The target is Transcriptional Coactivator p15 (PC4) from unclassified Candidatus Fermentibacteria, possibly a single domain of it.

Target sequence: MDKTILEIEKGEDLIRVLLKEFKGRQYVDARIFYMSETGEWMPTRKGLSMSPEIAGQVAGGIAKALEELGEAPAPARKSARKAPAGEAPDY

Starting nanobody, numbered sequentially along the chain: DVQLVESGGGVVQPGGSLRLSCVASGYTVSNLIMGWYRQAPGKEREKVAHIFYSGGTVYADSAKGRFTISRDESKNTVYLQMNSLRPEDTAAYYCRANERGANTGYWGQGTLVTVSS

All structures and outcomes here were predicted by a model, and none was checked by experiment.

## Variant 1: Y53V and E99P

The binder's Y53, in CDR2, hydrogen-bonded to target E7, while E99 in CDR3 had no stable contact. With Y53V and E99P, predicted binding was about unchanged, so the starting design remained the incumbent. V53 only grazed target E9, and P99 stayed clear of the target. The tyrosine's hydrogen bond was apparently dispensable, unless the proline made up for it.

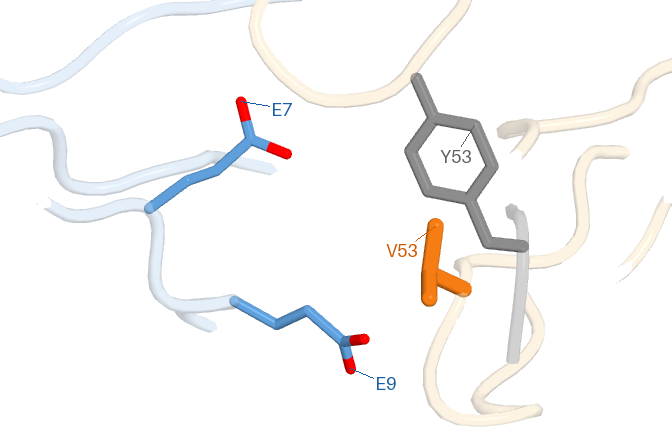
Y53V beside target E7 and E9, with the old side chain gray, the new one orange and target residues blue, as in all close-ups. Only one of the repeated predictions is pictured each time, with dashes for its possible hydrogen bonds; the text goes by what most predictions agree on, which may be fewer bonds.

## Variant 2: G56Y

G56Y put a large ring at a CDR2 position that had made no lasting contact. This variant came out far ahead in the prediction and became the incumbent. Y56 lay against target G11, where the lack of a side chain leaves backbone open to a flat ring. In the binder's framework, Y37 and K47 also gained hydrogen bonds to the backbone of target G39 and S36. The benefit probably combined new buried surface with a small resettling of the interface.

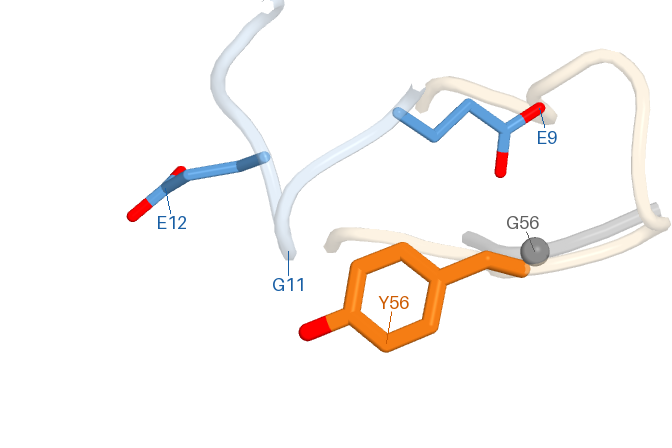
G56Y with target E9, G11 and E12.

## Variant 3: N103T

N103 in CDR3 hydrogen-bonded to target R16, rested against target W41 and paired backbone to backbone with it. N103T was a poorer predicted binder and was dropped. Threonine kept only the backbone pairing, and binder K47 lost its bond to target S36. The shorter, branched side chain probably could not reach R16 or cover W41 as the amide had.

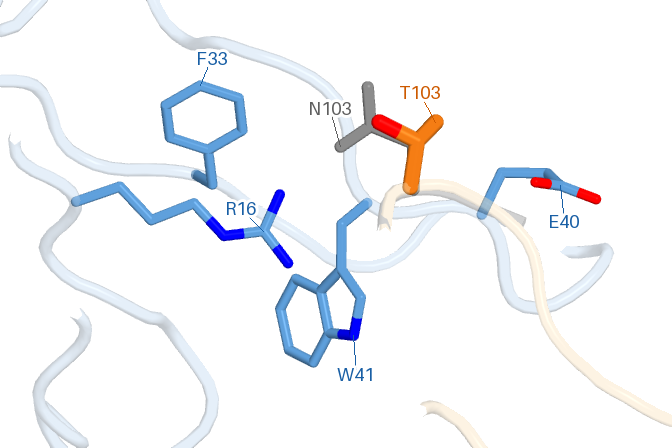
N103T with target R16, F33, E40 and W41.

## Variant 4: Y53K

In the incumbent, Y53 lay across target E7 and E9, hydrogen-bonding to E7 and, through its backbone, to E9. Y53K was predicted to bind far worse, and the model could not place it with confidence. Lysine looks a natural partner for glutamates, and valine had been tolerated in variant 1, so the contacts do not explain this result.

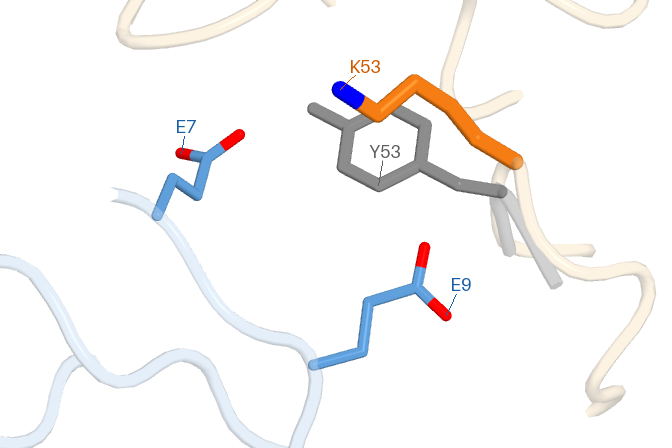
Y53K with target E7 and E9.

## Variant 5: F52W and R96E

F52 in CDR2 sat among target E9, E12 and W41, and R96 in CDR3 touched target G39 and hydrogen-bonded to its backbone. Together, F52W and R96E were much less likely to bind, by the model, and gave no reliable pose. Tryptophan may have been too bulky, or glutamate, which cannot donate arginine's hydrogen bond, may have been repelled by this acidic surface.

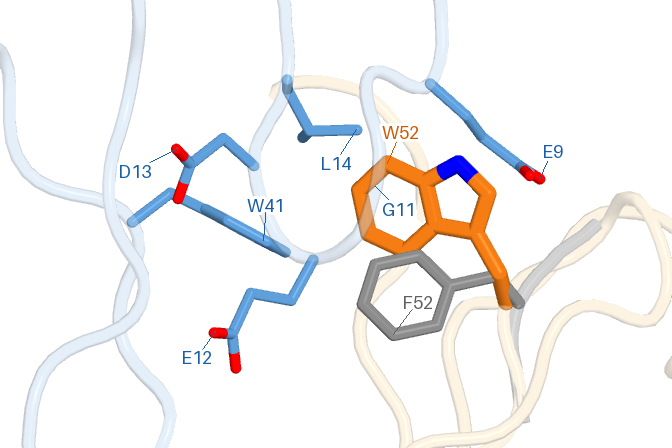
F52W, overlaid on the earlier pose, with target E9, G11, E12, D13, L14 and W41.

## Variant 6: F52N, N98E and R100F

F52N removed the ring that met target E9, E12 and W41. In CDR3, N98E replaced an amide that touched target W41 and bonded to the G39 backbone, and R100F replaced an arginine that just brushed target E7. The trio was predicted to diminish binding sharply, leaving the placement uncertain. Lost ring packing and added negative charge were both plausible causes, though neither was isolated.

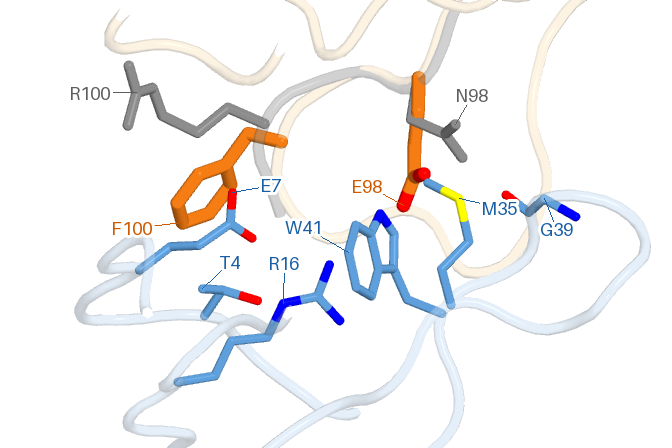
R100F and N98E, overlaid on the earlier pose, with target T4, E7, R16, M35, G39 and W41.

## Variant 7: F52Y, Y53K and N98Y

F52Y added a hydroxyl to the ring among target E9, E12 and W41. Y53K again removed the tyrosine over target E7 and E9, and N98Y enlarged the residue at target G39 and W41. The combination was a better predicted binder, and all three replacements passed into the new incumbent.

Y52 kept the old packing and added a hydrogen bond to the backbone of target E12. K53 formed a salt bridge with target E7. Y98 preserved the bond to G39 while covering target M35, G39 and W41. Since Y53K alone had done so badly, the tyrosines may have steadied a pose in which lysine could pair up, but the credit cannot be divided from this variant.

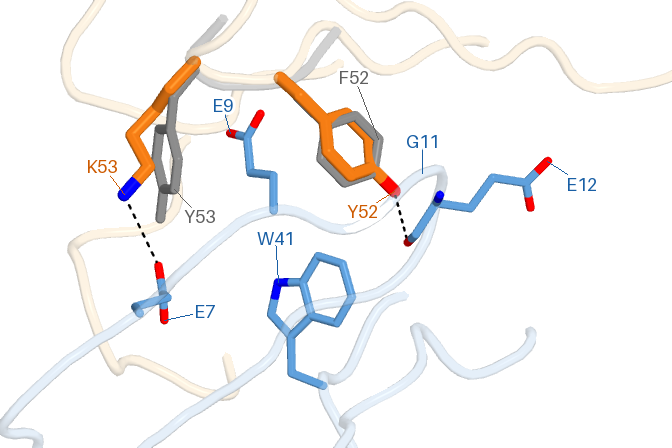
F52Y and Y53K with target E7, E9, G11, E12 and W41.

## Variant 8: G101S

G101 in CDR3 hydrogen-bonded to target E7 through its backbone. G101S fell far behind the incumbent in the prediction, with no dependable binding position. Serine has the same backbone groups, so the likely trouble was a lack of room for a side chain, or a loop shape that only glycine adopts easily.

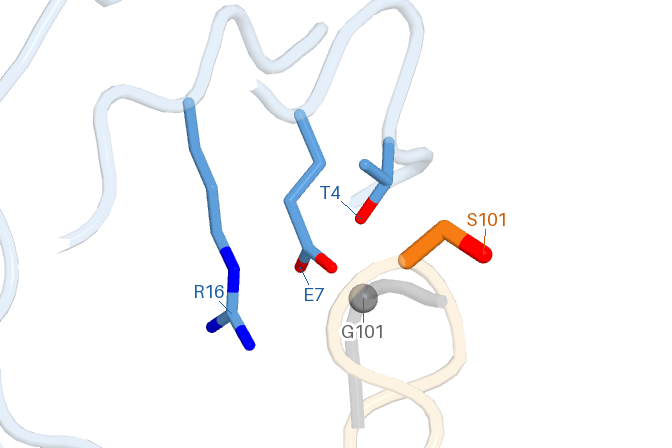
G101S, overlaid on the earlier pose, with target T4, E7 and R16.

## Variant 9: Y27E and G101S

Y27E changed a CDR1 residue with no regular target contact, alongside G101S at the glycine bonded to target E7. This was also a far poorer predicted binder that the model could not dock convincingly. G101S had been enough to cause that by itself, so the result said little about Y27E.

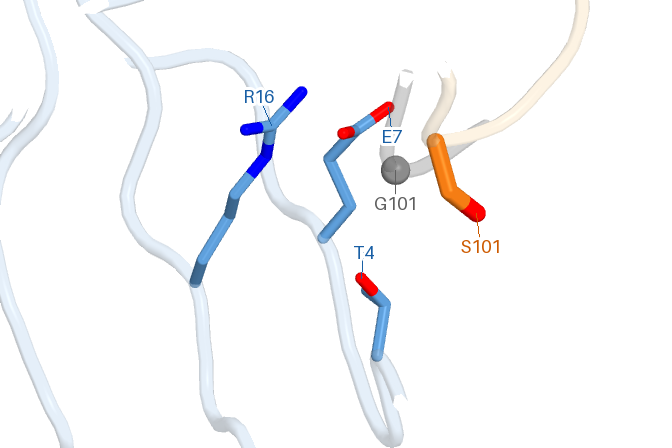
G101S with target T4, E7 and R16.

## Variant 10: N31D

N31, also in CDR1, had no persistent contact with the target. N31D came out about level in the prediction, and the incumbent stayed. The aspartate made no contact either, which suggests that negative charge was tolerated away from the interface.

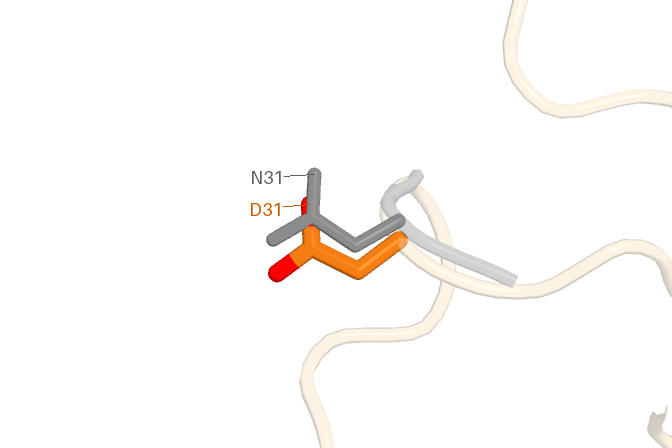
N31D, with no target residue near enough to draw.

## Variant 11: Y52N

Y52 nestled against target E9, E12 and W41 and hydrogen-bonded to the E12 backbone. Y52N was predicted to bind much worse. Asparagine still touched E9 and found a bond to the backbone of target G11, but it lost E12 and W41, and binder K47 let go of target S36 and E37. A small polar group apparently could not stand in for the ring, which also fits variant 6.

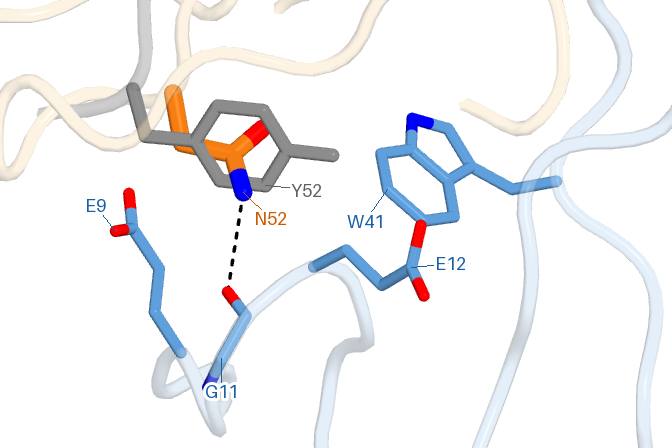
Y52N with target E9, G11, E12 and W41.

## Variant 12: Y52F, K53P and N103S

Y52F removed the hydroxyl near target E12, K53P removed the lysine paired with target E7, and N103S shortened the residue contacting target R16 and W41. The variant came out behind in the prediction and was set aside. F52 kept the packing without the hydrogen bond. P53, which has no backbone NH, lost the bond to target E9 as well as the salt bridge. S103, like threonine earlier, kept only the backbone pairing with W41. Any of these losses could have contributed.

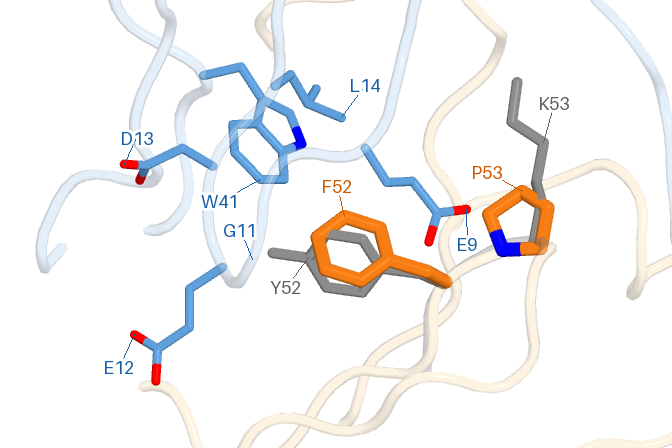
Y52F and K53P, with the old binder overlaid on the new pose, near target E9, G11, E12, D13, L14 and W41.

## Variant 13: I33V, S54Q and G101T

I33 in CDR1 leaned on target L14 and W41, S54 in CDR2 bonded to target E9 through both backbone and side chain, and G101 bonded to target E7. With I33V, S54Q and G101T, the nanobody was far less likely to bind, by the model, and its pose was unresolved. Given the serine result, threonine at 101 was the leading suspect, though the other replacements may have added to the loss.

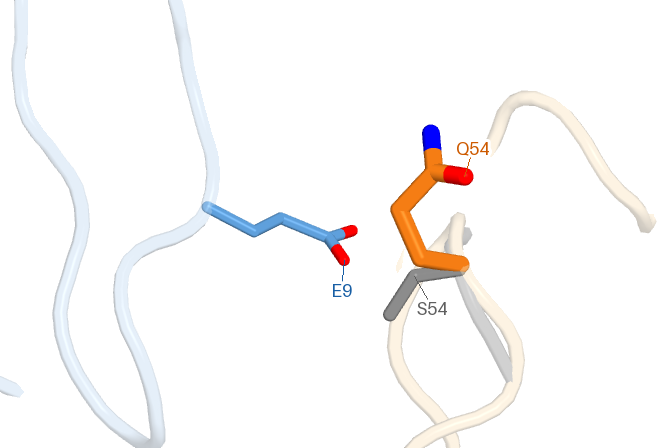
S54Q, overlaid on the earlier pose, with target E9.

## Variant 14: Y27E and R100F

Y27 still lay off the interface, whereas R100 now touched target T4 and E7 and hydrogen-bonded to the backbone of target T4 and I5. Y27E with R100F was predicted to boost binding, and the pair was carried forward as the incumbent. F100 gave up those hydrogen bonds and spread over target T4, L6 and E7. A ring against the leucine's nonpolar surface is the likelier explanation, since E27 made no contact, but neither replacement was tested alone.

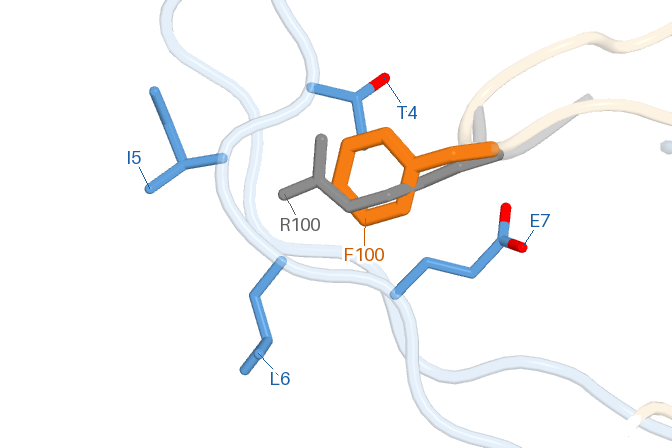
R100F with target T4, I5, L6 and E7.

## Variant 15: Y56D, R96G and F100S

Y56 covered target G11 and E12, R96 bonded to the backbone of target G39, and F100 covered target T4, L6 and E7. Y56D, R96G and F100S together were predicted to diminish binding severely, and no trustworthy pose emerged. The set stripped large side chains from separate patches and would have put an aspartate near target E12, so there may have been several causes.

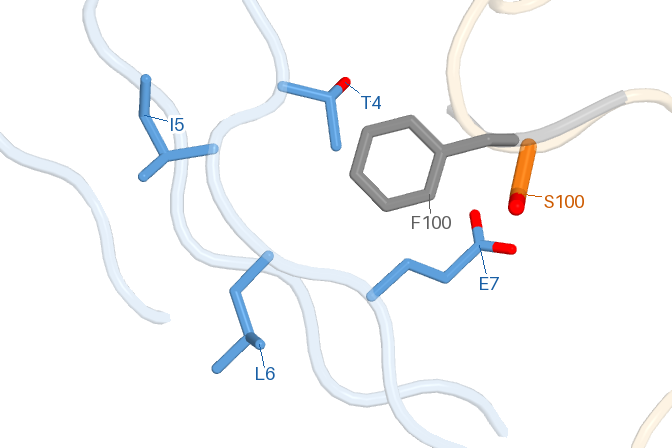
F100S, overlaid on the earlier pose, with target T4, I5, L6 and E7.

## Variant 16: Y98F

Y98F removed only the hydroxyl from the tyrosine that covered target M35, G39 and W41 and bonded to the G39 backbone. It was predicted to bind worse than the incumbent. F98 stayed on M35 and W41 but lost G39 altogether, and binder K47 stopped packing against target M35 and E37. The hydroxyl probably helped to anchor this part of the target.

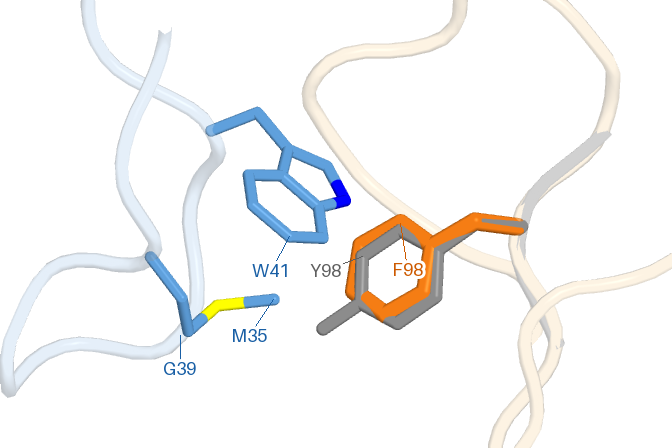
Y98F, with the old binder overlaid on the new pose, near target M35, G39 and W41.

## Variant 17: I33K and F100N

I33K put a charge against target L14 and W41, and F100N replaced the ring over target T4, L6 and E7. The pair came out far behind in the prediction, and the pose shifted. K33 still touched L14 and W41 and gained a salt bridge to E7, while N100 retained only E7. The new ion pair apparently could not offset the lost ring contacts or the cost of a charge in a nonpolar spot.

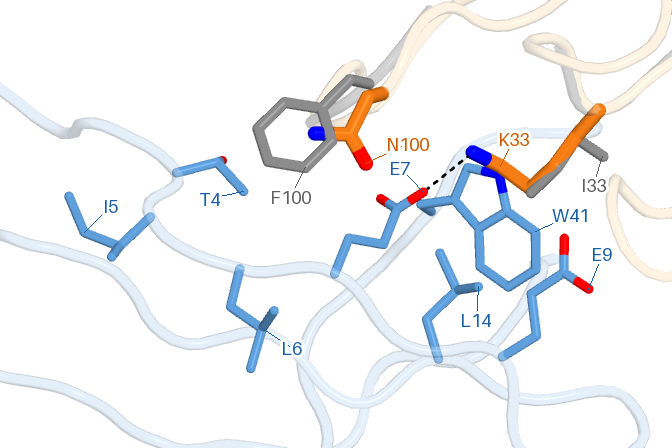
I33K and F100N with target T4, I5, L6, E7, E9, L14 and W41.

## Variant 18: Y98K

Y98K swapped the tyrosine on target M35, G39 and W41 for a flexible, positive side chain. It was a much poorer predicted binder. K98 still touched W41 and formed a salt bridge with target E7, but it left M35 and G39 and came close to the like charge of target R16. Losing G39, as phenylalanine had, along with M35 and meeting that repulsion probably outweighed the salt bridge.

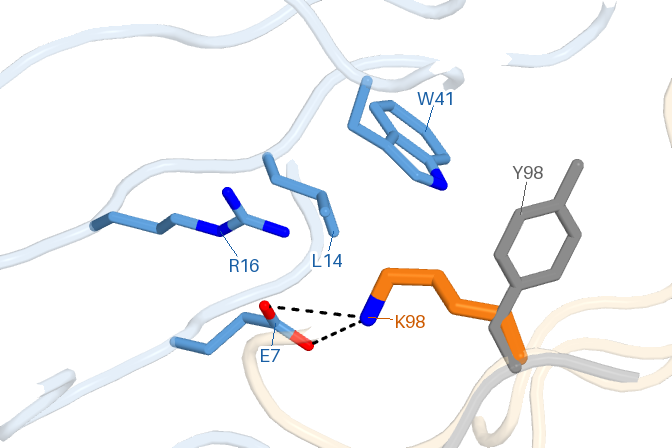
Y98K, with the old binder overlaid on the new pose, near target E7, L14, R16 and W41.

## What this target wants

The best design was variant 14, carrying Y27E, F52Y, Y53K, G56Y, N98Y and R100F. It was a far better predicted binder than the start, with a confidently modelled interface.

Final sequence: DVQLVESGGGVVQPGGSLRLSCVASGETVSNLIMGWYRQAPGKEREKVAHIYKSGYTVYADSAKGRFTISRDESKNTVYLQMNSLRPEDTAAYYCRAYEFGANTGYWGQGTLVTVSS

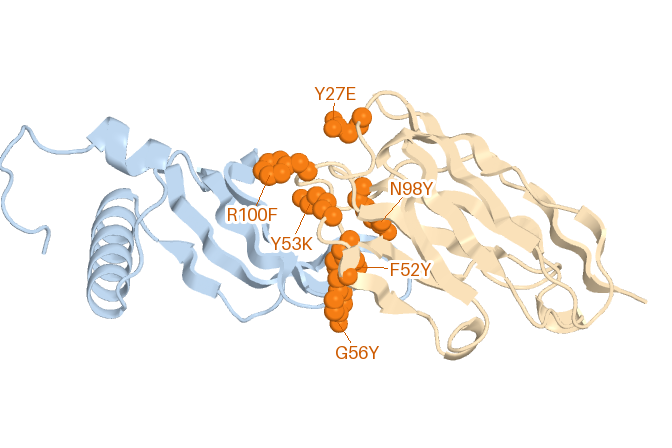
The final complex, with the target pale blue, the binder pale orange and side chains that differ from the start as orange spheres.

The predictions favored aromatic rings laid over the target's strands and loops: tyrosine at binder position 56 on target G11 and E12, a ring at 52 against E9, E12 and W41, and tyrosine at 98 on M35, G39 and W41, with its hydroxyl bonded to G39. Phenylalanine at 100, over target T4, L6 and E7, was favored too, though only tested in combination.

Around these, the predictions favored keeping glycine at 101 and asparagine at 103, which reached target R16. Binder I33 on target L14 and W41, S54 on E9, and R96 on G39 also stayed, although they were never varied singly.

The changes to avoid, by the model, were a side chain at 101, shrinking the interface rings, and trading packing for charge. Despite the target's many glutamates, salt bridges to E7 from 33 or 98 came with large predicted losses, and lysine at 53 was favored only alongside tyrosines at 52 and 98.